# A minibinder interface on the histidine biosynthesis protein HisIE

A tyrosine at the start of a helix marks the binding site on the target, the histidine biosynthesis bifunctional protein HisIE from Chloroflexota. The site also includes a hydrophobic patch and a highly charged helix. All structures and binding outcomes here were predicted computationally, and none was measured.

Target sequence: MTKNSIKFDEKGLVPAIIQDVNTKQVLMLGYVSEESINKTFETGQVWFYSRSKNRLWLKGEVSQNFLNLKAVHVDCDQDTLLISVEPDGPACHNGTKTCFEIHPLSDDFQQNNSKLAGNDNTRQILEQLVCLISERKIQKPKNSYVSSLFELGVDRISQKVIEEAGEVAIAAINRDKDNVIAEASDLIFHLMVLLVESGVDLEDIWTELSRRKK

Starting binder sequence: MSEKEEKANKRFRELLQQQHDLREAFQKRTGENSSEWMPEDYVIPEPEILERYNREFMAILAQIMKVFQ

Predicted starting complex, target first:
């Protein structure tokens, strides 16, 4: 692999943002040299350069919580890396998933803003819906529609999926774009309920779609 | 499009409309709103009403599955 597109600083280093490939969470920032990048590609696990200790180090060499390499991108100025990884466990030596979870400086800055998440794409809305649906299956709150679907079982849930698919088809045949949006949203929601009932993870769906795209 | 395909498409649309009408009647009777996913006051329909709805729905579905055979 060529690395001629990376502009190292005057100490031979470049900052690297480490991101979970699945959740898109930023896990940590570290510095890399040309040598540490070469070791990262060679081993498939992320190597950093320690500015305080003046040596290479393998992330996870003590904790065994390695960062398994999936992709490397350089930013538009070529002086910062984005390294996409699958972590073996908590990325922070404090035991948290990320190094940014402990001391929020912005919580009081604008309290009417939503949570800081930094996540904003449609993939996250589906994952958020599955989380909410799963909570209703476990918590079983009274007077809950979702909980009643799980109580009634897979036959009822499957019928709801077919119902909403029929409504999408009718709306499309009638060229009713607003109703297509509404009914497609209901179809997607009830499909998520069915996936939860069936024990199917969204990641398995994304993997299969990616395979078939080719 | 052949006359056979046009007839099948017409029958398909007719069956979808029957399914829609059945769902509308059920929702009117029970107060169920499929677009309200997280209500605070949902009540499961009476078993007899739900069982009749499911039976009629499955009968329409069986006809839909045969339209293009």
């Amino acid at each position: 692999m060529t690395k001629n597109s990376i502009k190292f600083d005057e100490k031979g280093l470049v900052p690297a943002i480490i991101q979970d490939v699945n959740t898109k969470q930023v896990l940590m920032l570290g510095y890399v040299s040309e040598e540490s990048i070469n070791k990262t590609f060679e081993t498939g696990q992320v190597w950093f350069y320690s500015r305080s200790k003046n040596r290479l180090w393998l992330k996870g060499e003590v904790s065994q919580n390695f960062l398994n390499l999936k992709a490397v991108h350089v930013d538009c100025d070529q002086d910062t890396l984005l390294i996409s990884v699958e972590p073996d466990g908590p990325a922070c030596h404090n035991g948290t998933k990320t190094c940014f979870e402990i001391h929020p400086l912005s919580d009081d800055f604008q309290q009417n803003n939503s949570k800081l998440a930094g996540n904003d794409n449609t993939r996250q809305i589906l994952e958020q819906l599955v989380c909410l649906i799963s909570e209703r299956k476990i918590q079983k709150p009274k007077n809950s529609y979702v909980s009643s679907l799980f109580e009634l079982g897979v036959d009822r849930i499957s019928q709801k999926v077919i119902e909403e698919a029929g409504e999408v088809a009718i709306a499309a045949i009638n060229r009713d774009k607003d109703n297509v949006i509404a009914e497609a949203s209901d179809l997607i929601f009830h499909l998520m309920v069915l996936l939860v009932e069936s024990g199917v993870d969204l990641e398995d769906i994304w993997t299969e779609l990616s395979r078939r795209k080719k | 499009m052949s006359e056979k395909e046009e007839k099948a498409n017409k029958r398909f649309r007719e069956l979808l409309q029957q399914q829609h009408d059945l769902r509308e009647a059920f929702q009117k009777r029970t107060g169920e709103n499929s677009s309200e996913w997280m209500p605070e006051d949902y009540v499961i329909p009476e078993p007899e009403i739900l069982e009749r709805y499911n039976r009629e729905f499955m009968a329409i579905l069986a006809q839909i599955m045969k339209v293009f055979q």

The 69-residue binder met the target with two helices and the long loop between them. Below, residues numbered above 100 belong to the target and all others to the binder. Each design was made from, and compared with, the best design so far, and its substitutions were carried forward only where stated.

## The charged helix and its surroundings

The first design had lysine in place of Arg23, tryptophan in place of Phe26, glutamine in place of Glu32 and aspartate in place of Glu36. Arg23, on the binder's first helix, had formed salt bridges with Glu164, Glu167 and Glu183, while Glu32, in the loop, had paired with Arg156 and Lys160. Phe26 had only grazed Arg156, and Glu36 had grazed Tyr145. What these substitutions did to predicted binding was weaken it. The binder could not be placed reliably on the target. Disturbed charge pairing was a possible cause, although no single substitution could be blamed.

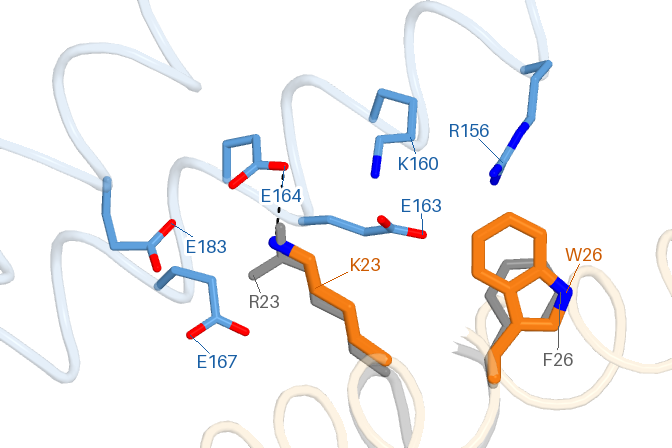
Lysine in place of Arg23 and tryptophan in place of Phe26, with old side chains gray, new ones orange, and target residues, including Arg156, Glu164, Glu167 and Glu183, blue. The close-ups each come from a single predicted structure, whose polar contacts are dashed; the text goes by what most predictions agree on, which may be fewer bonds.

The next design had valine in place of Leu50, a second-helix residue that had rested against Leu152 and Arg156. With valine present, predicted binding fell. No dependable binding geometry emerged. Valine is shorter than leucine and less suited to helices, so it may have packed poorly here.

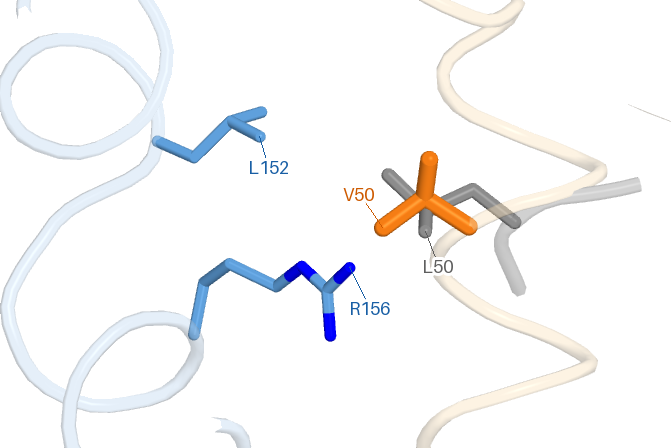
Valine in place of Leu50, beside target Leu152 and Arg156.

Arginine was then tried in place of Gln19, which had lightly touched Ile162, Glu163 and Gly166 from the first helix. Introducing it brought a decline in computed binding. The binder's position became uncertain, leaving no contacts to explain the result. Nearby target glutamates were evidently not enough to make arginine useful.

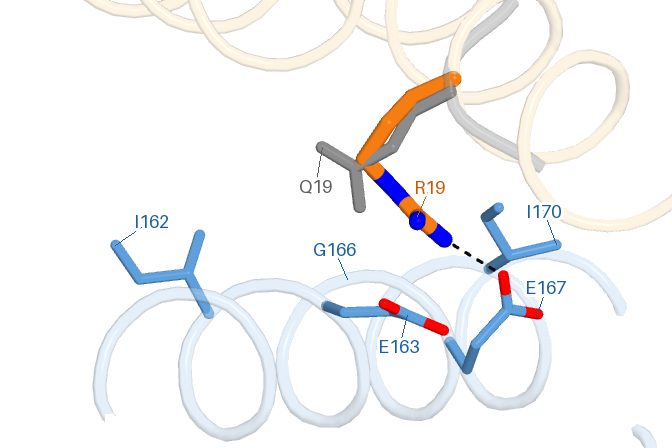
Arginine in place of Gln19, near target Ile162, Glu163, Gly166 and Glu167.

Another design combined histidine in place of Gln19, aspartate in place of Glu32, phenylalanine in place of Ser34 and tyrosine in place of Leu50. Ser34 had hydrogen-bonded to Lys160, also a partner of Glu32, while Gln19 had lain near Glu163 and Leu50 against Leu152. Our calculations indicated that the combination strongly disfavored complex formation. They yielded no trustworthy complex. Phenylalanine cannot reproduce serine's side-chain hydrogen bond and aspartate has less reach than glutamate, so the pairing around Lys160 may have suffered.

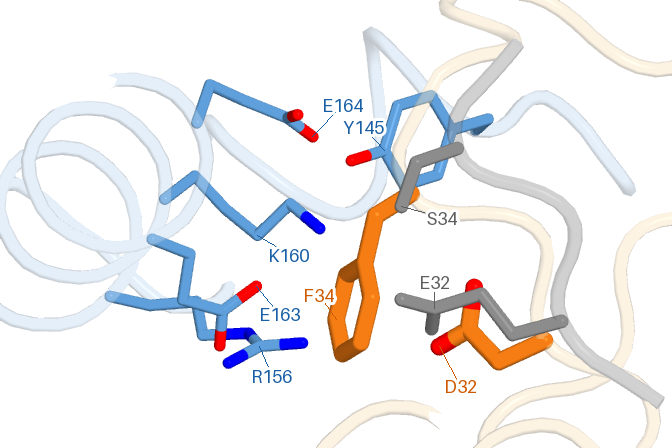
Phenylalanine in place of Ser34 and aspartate in place of Glu32, overlaid on the earlier design's pose near target Tyr145, Arg156 and Lys160.

## The target loop at Asn143 and the neighboring helices

Histidine in place of Arg23 and aspartate in place of Glu32 were next joined by phenylalanine in place of Asp41 and methionine in place of Tyr42. Arg23 and Glu32 had supplied salt bridges, and Asp41 had brushed Asn143. Tyr42 had made a backbone-to-backbone hydrogen bond with Asn143 and lain against Ser144, Tyr145 and Ser148. In predicted binding, this design was far inferior to the best design so far. Its placement was unresolved, but the loss of both arginine's reach and tyrosine's ring offered a plausible explanation.

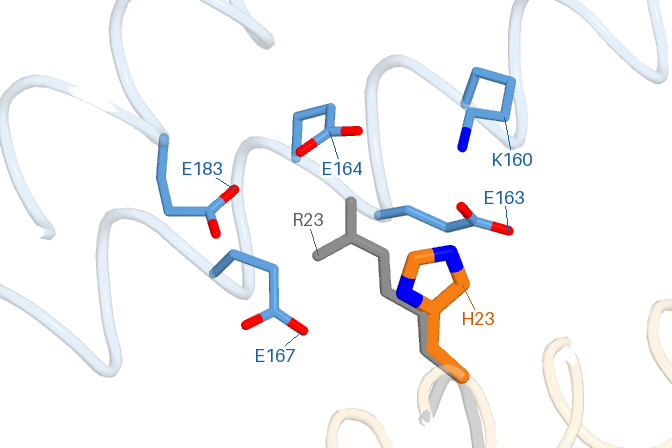
Histidine in place of Arg23, overlaid on the earlier design's pose near target Glu164, Glu167 and Glu183.

Aspartate was then put in place of Glu40, a loop residue in marginal contact with Asn143. The outcome was no real change in predicted binding. Asp40 skimmed Lys142 and Asn143, suggesting that the length of this peripheral acidic side chain mattered little.

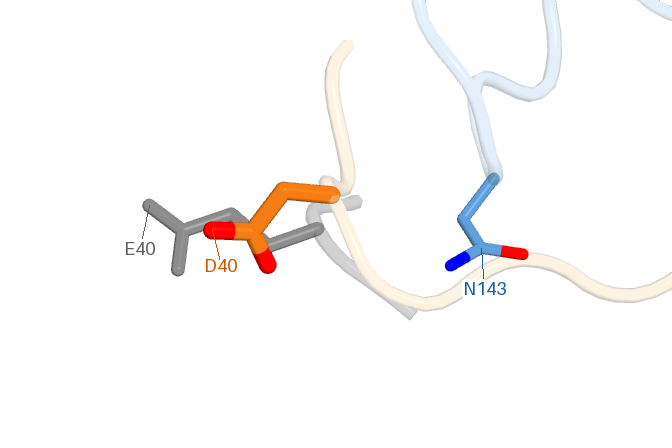
Aspartate in place of Glu40, beside target Asn143.

The following design had leucine in place of Arg23, methionine in place of Glu36, tryptophan in place of Tyr42 and threonine in place of Leu50. The original residues had, respectively, engaged the glutamate cluster, grazed Tyr145, covered the surface around Ser144 and leaned on Leu152. The effect on modelled binding was to weaken it greatly. No reliable arrangement was found. Leucine cannot form salt bridges and threonine offers less nonpolar surface than leucine, so either change could have contributed.

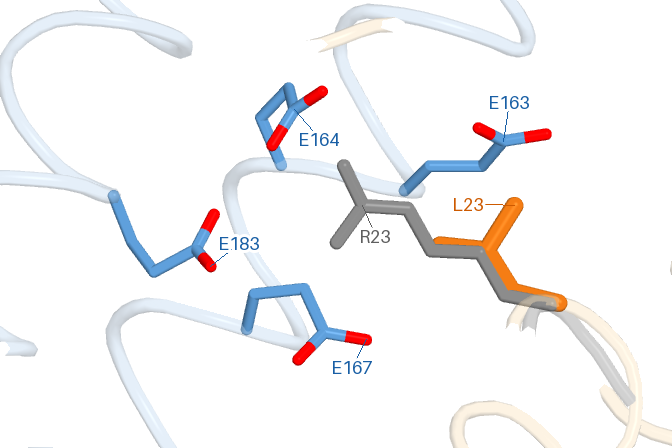
Leucine in place of Arg23, facing target Glu163, Glu164, Glu167 and Glu183.

## The nonpolar surfaces under the binder's loop and second helix

Tyrosine in place of Phe26 was combined with glutamate in place of Asp41, phenylalanine in place of Leu50 and arginine in place of Leu61. Phe26 and Asp41 had made only glancing contacts, whereas Leu50 had packed against Leu152 and Arg156, and Leu61 against Ile162. With these substitutions present, predicted binding fell. The new contacts could not be established. As with valine, tyrosine and threonine, a poor fit at position 50 was possible, although only valine had been tested alone.

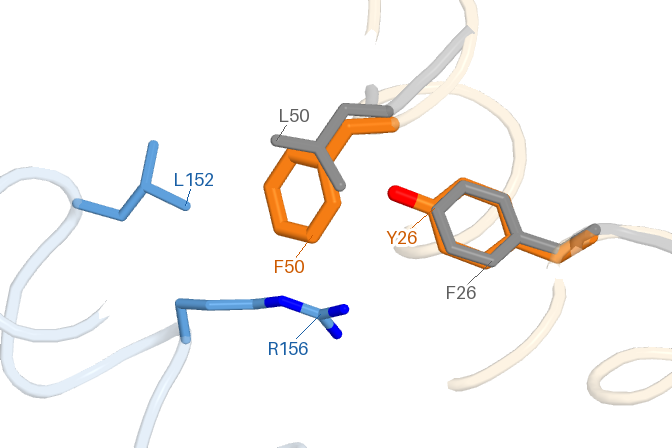
Phenylalanine in place of Leu50 and tyrosine in place of Phe26, near target Leu152 and Arg156.

A design confined to the loop had phenylalanine in place of Met38, aspartate in place of Glu40, phenylalanine in place of Tyr42 and methionine in place of Ile44. Met38 had sat against Leu132, Val146 and Phe189, and Ile44 against Ser148 and Leu152, with Glu40 and Tyr42 beside Asn143. Introducing this set gave an improvement in predicted binding, and it became the best design so far.

Phe38 kept the methionine's partners and also reached Leu129 and Arg136. Phe42 retained the backbone hydrogen bond and added packing against Asn143, while Met44 touched the same residues as isoleucine had. Elsewhere, Arg23 lost its bridge to Glu183, and Glu32 came against Tyr145 and near the like-charged Glu163. Fuller coverage of the hydrophobic patch by Phe38 was a plausible reason for the gain, but that substitution was never isolated.

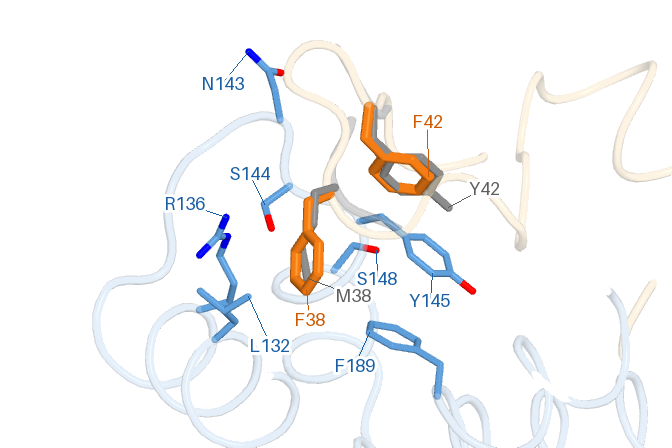
Phenylalanine in place of both Tyr42 and Met38, with target Leu132, Arg136, Asn143, Tyr145 and Phe189.

To this were added lysine in place of Glu6, lysine in place of Val43, serine in place of Asn54 and glutamine in place of Leu61. Glu6 and Val43 had lacked persistent target contacts. Asn54 had hydrogen-bonded to and packed against Gln159, and Leu61 had rested on Ile162. Our calculations indicated that the substitutions favored complex formation, and all were carried forward. Ser54 kept the hydrogen bond without the packing, Gln61 still met Ile162, and neither lysine engaged the target steadily. These contacts did not explain the gain.

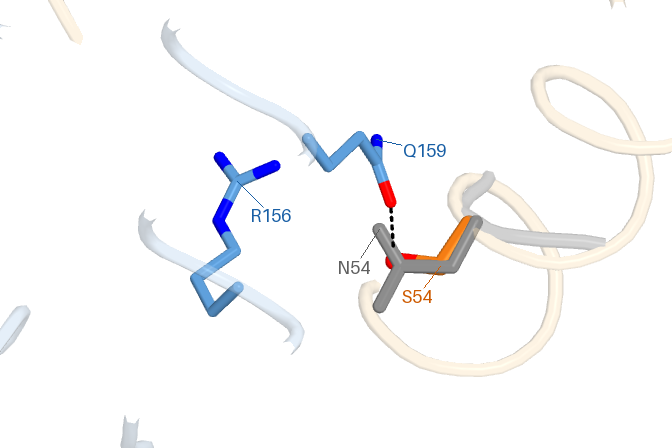
Serine in place of Asn54, near target Arg156 and Gln159.

The next design had tryptophan in place of Arg23, lysine in place of Trp37, asparagine in place of Met44 and tyrosine in place of Ser54. Trp37 had lain against Leu129, Ser185 and Phe189 while hydrogen-bonding to Asp186. Arg23 had by now paired with Glu163, Glu164 and Glu167, Met44 had contacted Ser148, Glu151 and Leu152, and Ser54 had bonded to Gln159. The resulting binder was predicted to be far inferior to the best design so far. It had no well-defined position. Lysine might pair with Asp186 but would probably replace tryptophan's broad ring poorly, and the other substitutions could also have been costly.

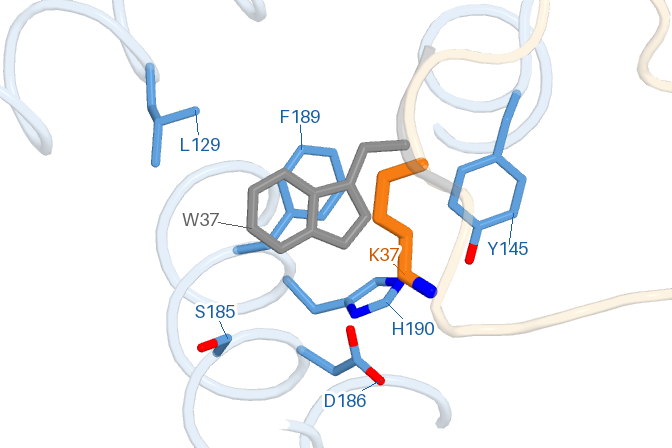
Lysine in place of Trp37, among target Leu129, Ser185, Asp186 and Phe189.

Isoleucine in place of Phe42 was tried with tyrosine in place of Met44, isoleucine in place of Leu50 and phenylalanine in place of Met58. Phe42, Met44 and Leu50 had covered a strip from Asn143 to Arg156, while Met58 had only brushed Gln159 and Ile162. The outcome was a large loss of predicted binding.

Ile42 kept the backbone hydrogen bond but none of the ring's packing. Tyr44 met Tyr145 and Ser148, and Ile50 met only Arg156, so neither covered Leu152. Pro39 also lost contact with Tyr145. Phe58 settled against Gln159 and Ile162, and Phe38 gained contact with Ile133 and a backbone hydrogen bond to Arg136, but these additions apparently could not offset the thinner packing along the strip.

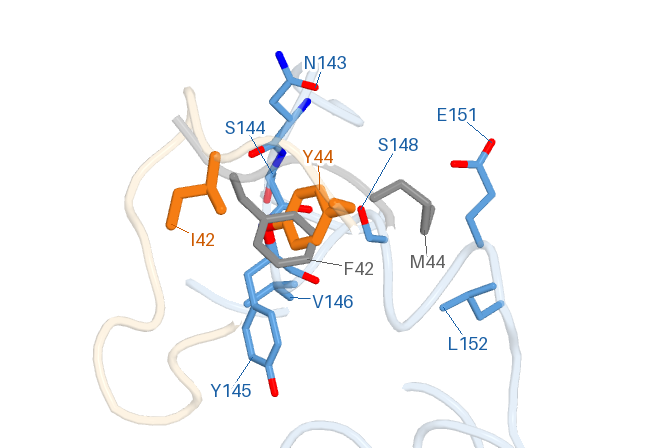
Tyrosine in place of Met44 and isoleucine in place of Phe42, along target Asn143, Tyr145, Ser148 and Leu152.

Tyrosine in place of Phe42 then restored the starting residue, where phenylalanine had contacted Asn143, Ser144, Tyr145 and Ser148. What this did to predicted binding was leave it essentially as it was, and Phe42 stayed. Tyrosine made the same contacts, suggesting that the ring mattered more than the hydroxyl. Glu32 lost its salt bridges and its contact with Tyr145, so those interactions may have been dispensable.

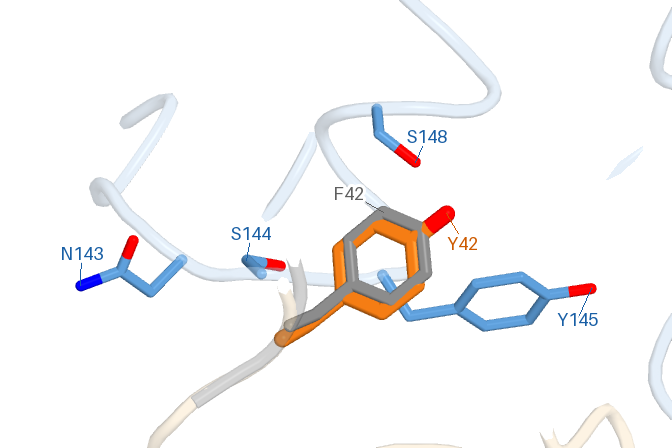
Tyrosine in place of Phe42, against target Asn143, Ser144, Tyr145 and Ser148.

Another design had glutamate in place of Arg23, tryptophan in place of both Phe38 and Asp40, and phenylalanine in place of Ser54. Arg23 had engaged the glutamate cluster and Phe38 the hydrophobic patch, while Asp40 had skimmed Asn143 and Ser54 had bonded to Gln159. With these substitutions present, computed binding fell sharply. No credible complex was obtained. Charge repulsion at position 23 and crowding by the larger rings were possible causes that could not be separated.

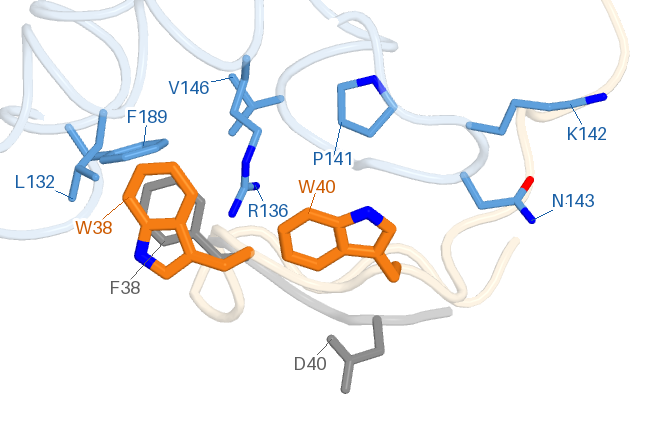
Tryptophan in place of both Phe38 and Asp40, near target Leu132, Arg136, Asn143 and Phe189.

## The surfaces at Ile173 and Asp186

Isoleucine was put in place of Arg13, which had rested on Ile173 from the first helix. Introducing it produced an improvement in predicted binding, and it was kept. Ile13 contacted the same residue, so the likely reason was a better chemical match, with a nonpolar side chain now facing a nonpolar partner.

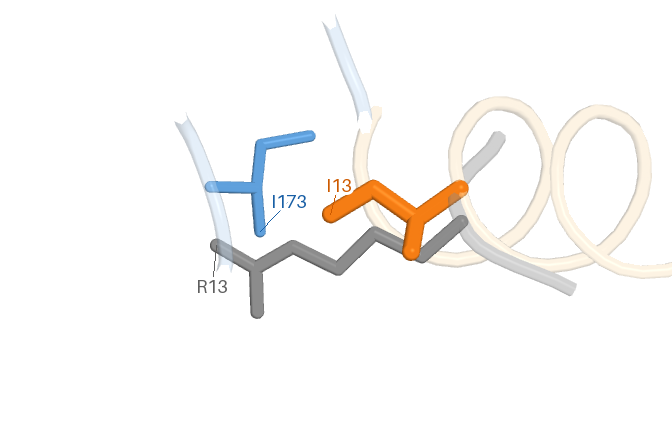
Isoleucine in place of Arg13, beside target Ile173.

Tyrosine was tried in place of Ser35, a loop residue that had hydrogen-bonded to Asp186. Our calculations indicated that it disfavored complex formation. Tyr35 lay against Ala182 without the bond to Asp186, and neighboring Ser34 lost its bond to Lys160. The bulky ring probably displaced this segment of the loop.

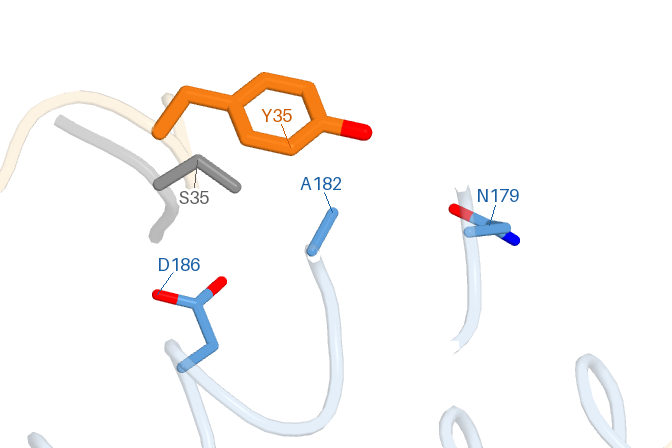
Tyrosine in place of Ser35, near target Asn179, Ala182 and Asp186.

## The whole interface

The best design overall was the one that introduced Ile13, and its predicted binding far exceeded that of the starting binder. It also carried Lys6, Phe38, Asp40, Phe42, Lys43, Met44, Ser54 and Gln61.

Final binder sequence: MSEKEKKANKRFIELLQQQHDLREAFQKRTGENSSEWFPDDFKMPEPEILERYSREFMAIQAQIMKVFQ

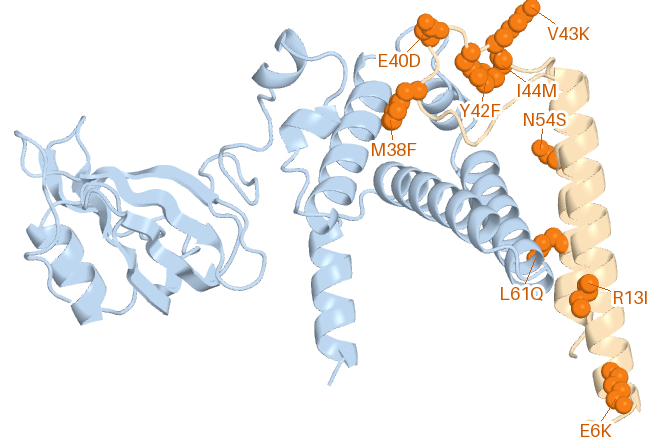
The final complex, with the target pale blue, the binder pale orange and side chains that differ from the start as orange spheres.

The predictions favored a binder loop rich in aromatic residues, with Trp37 and Phe38 on the patch around Leu129, Leu132 and Phe189, and phenylalanine or tyrosine at position 42 against Tyr145. Nonpolar side chains covered the neighboring surfaces: Met44 and Leu50 on Leu152, and Ile13 on Ile173. The favored polar residues were arginine at position 23 facing the glutamate cluster, and small hydrogen-bonding side chains at positions 34, 35 and 54 for Lys160, Asp186 and Gln159. Leu16, His20, Pro39, Tyr53 and Phe57 also lined the interface but were never varied.

On the evidence of single substitutions, the predictions favored avoiding arginine at position 19, tyrosine at 35 and valine at 50. Combined substitutions argued, less directly, against replacing Arg23 or Trp37, removing the ring at position 42, uncovering Leu152, or putting bulky aromatic residues at positions 34 and 54.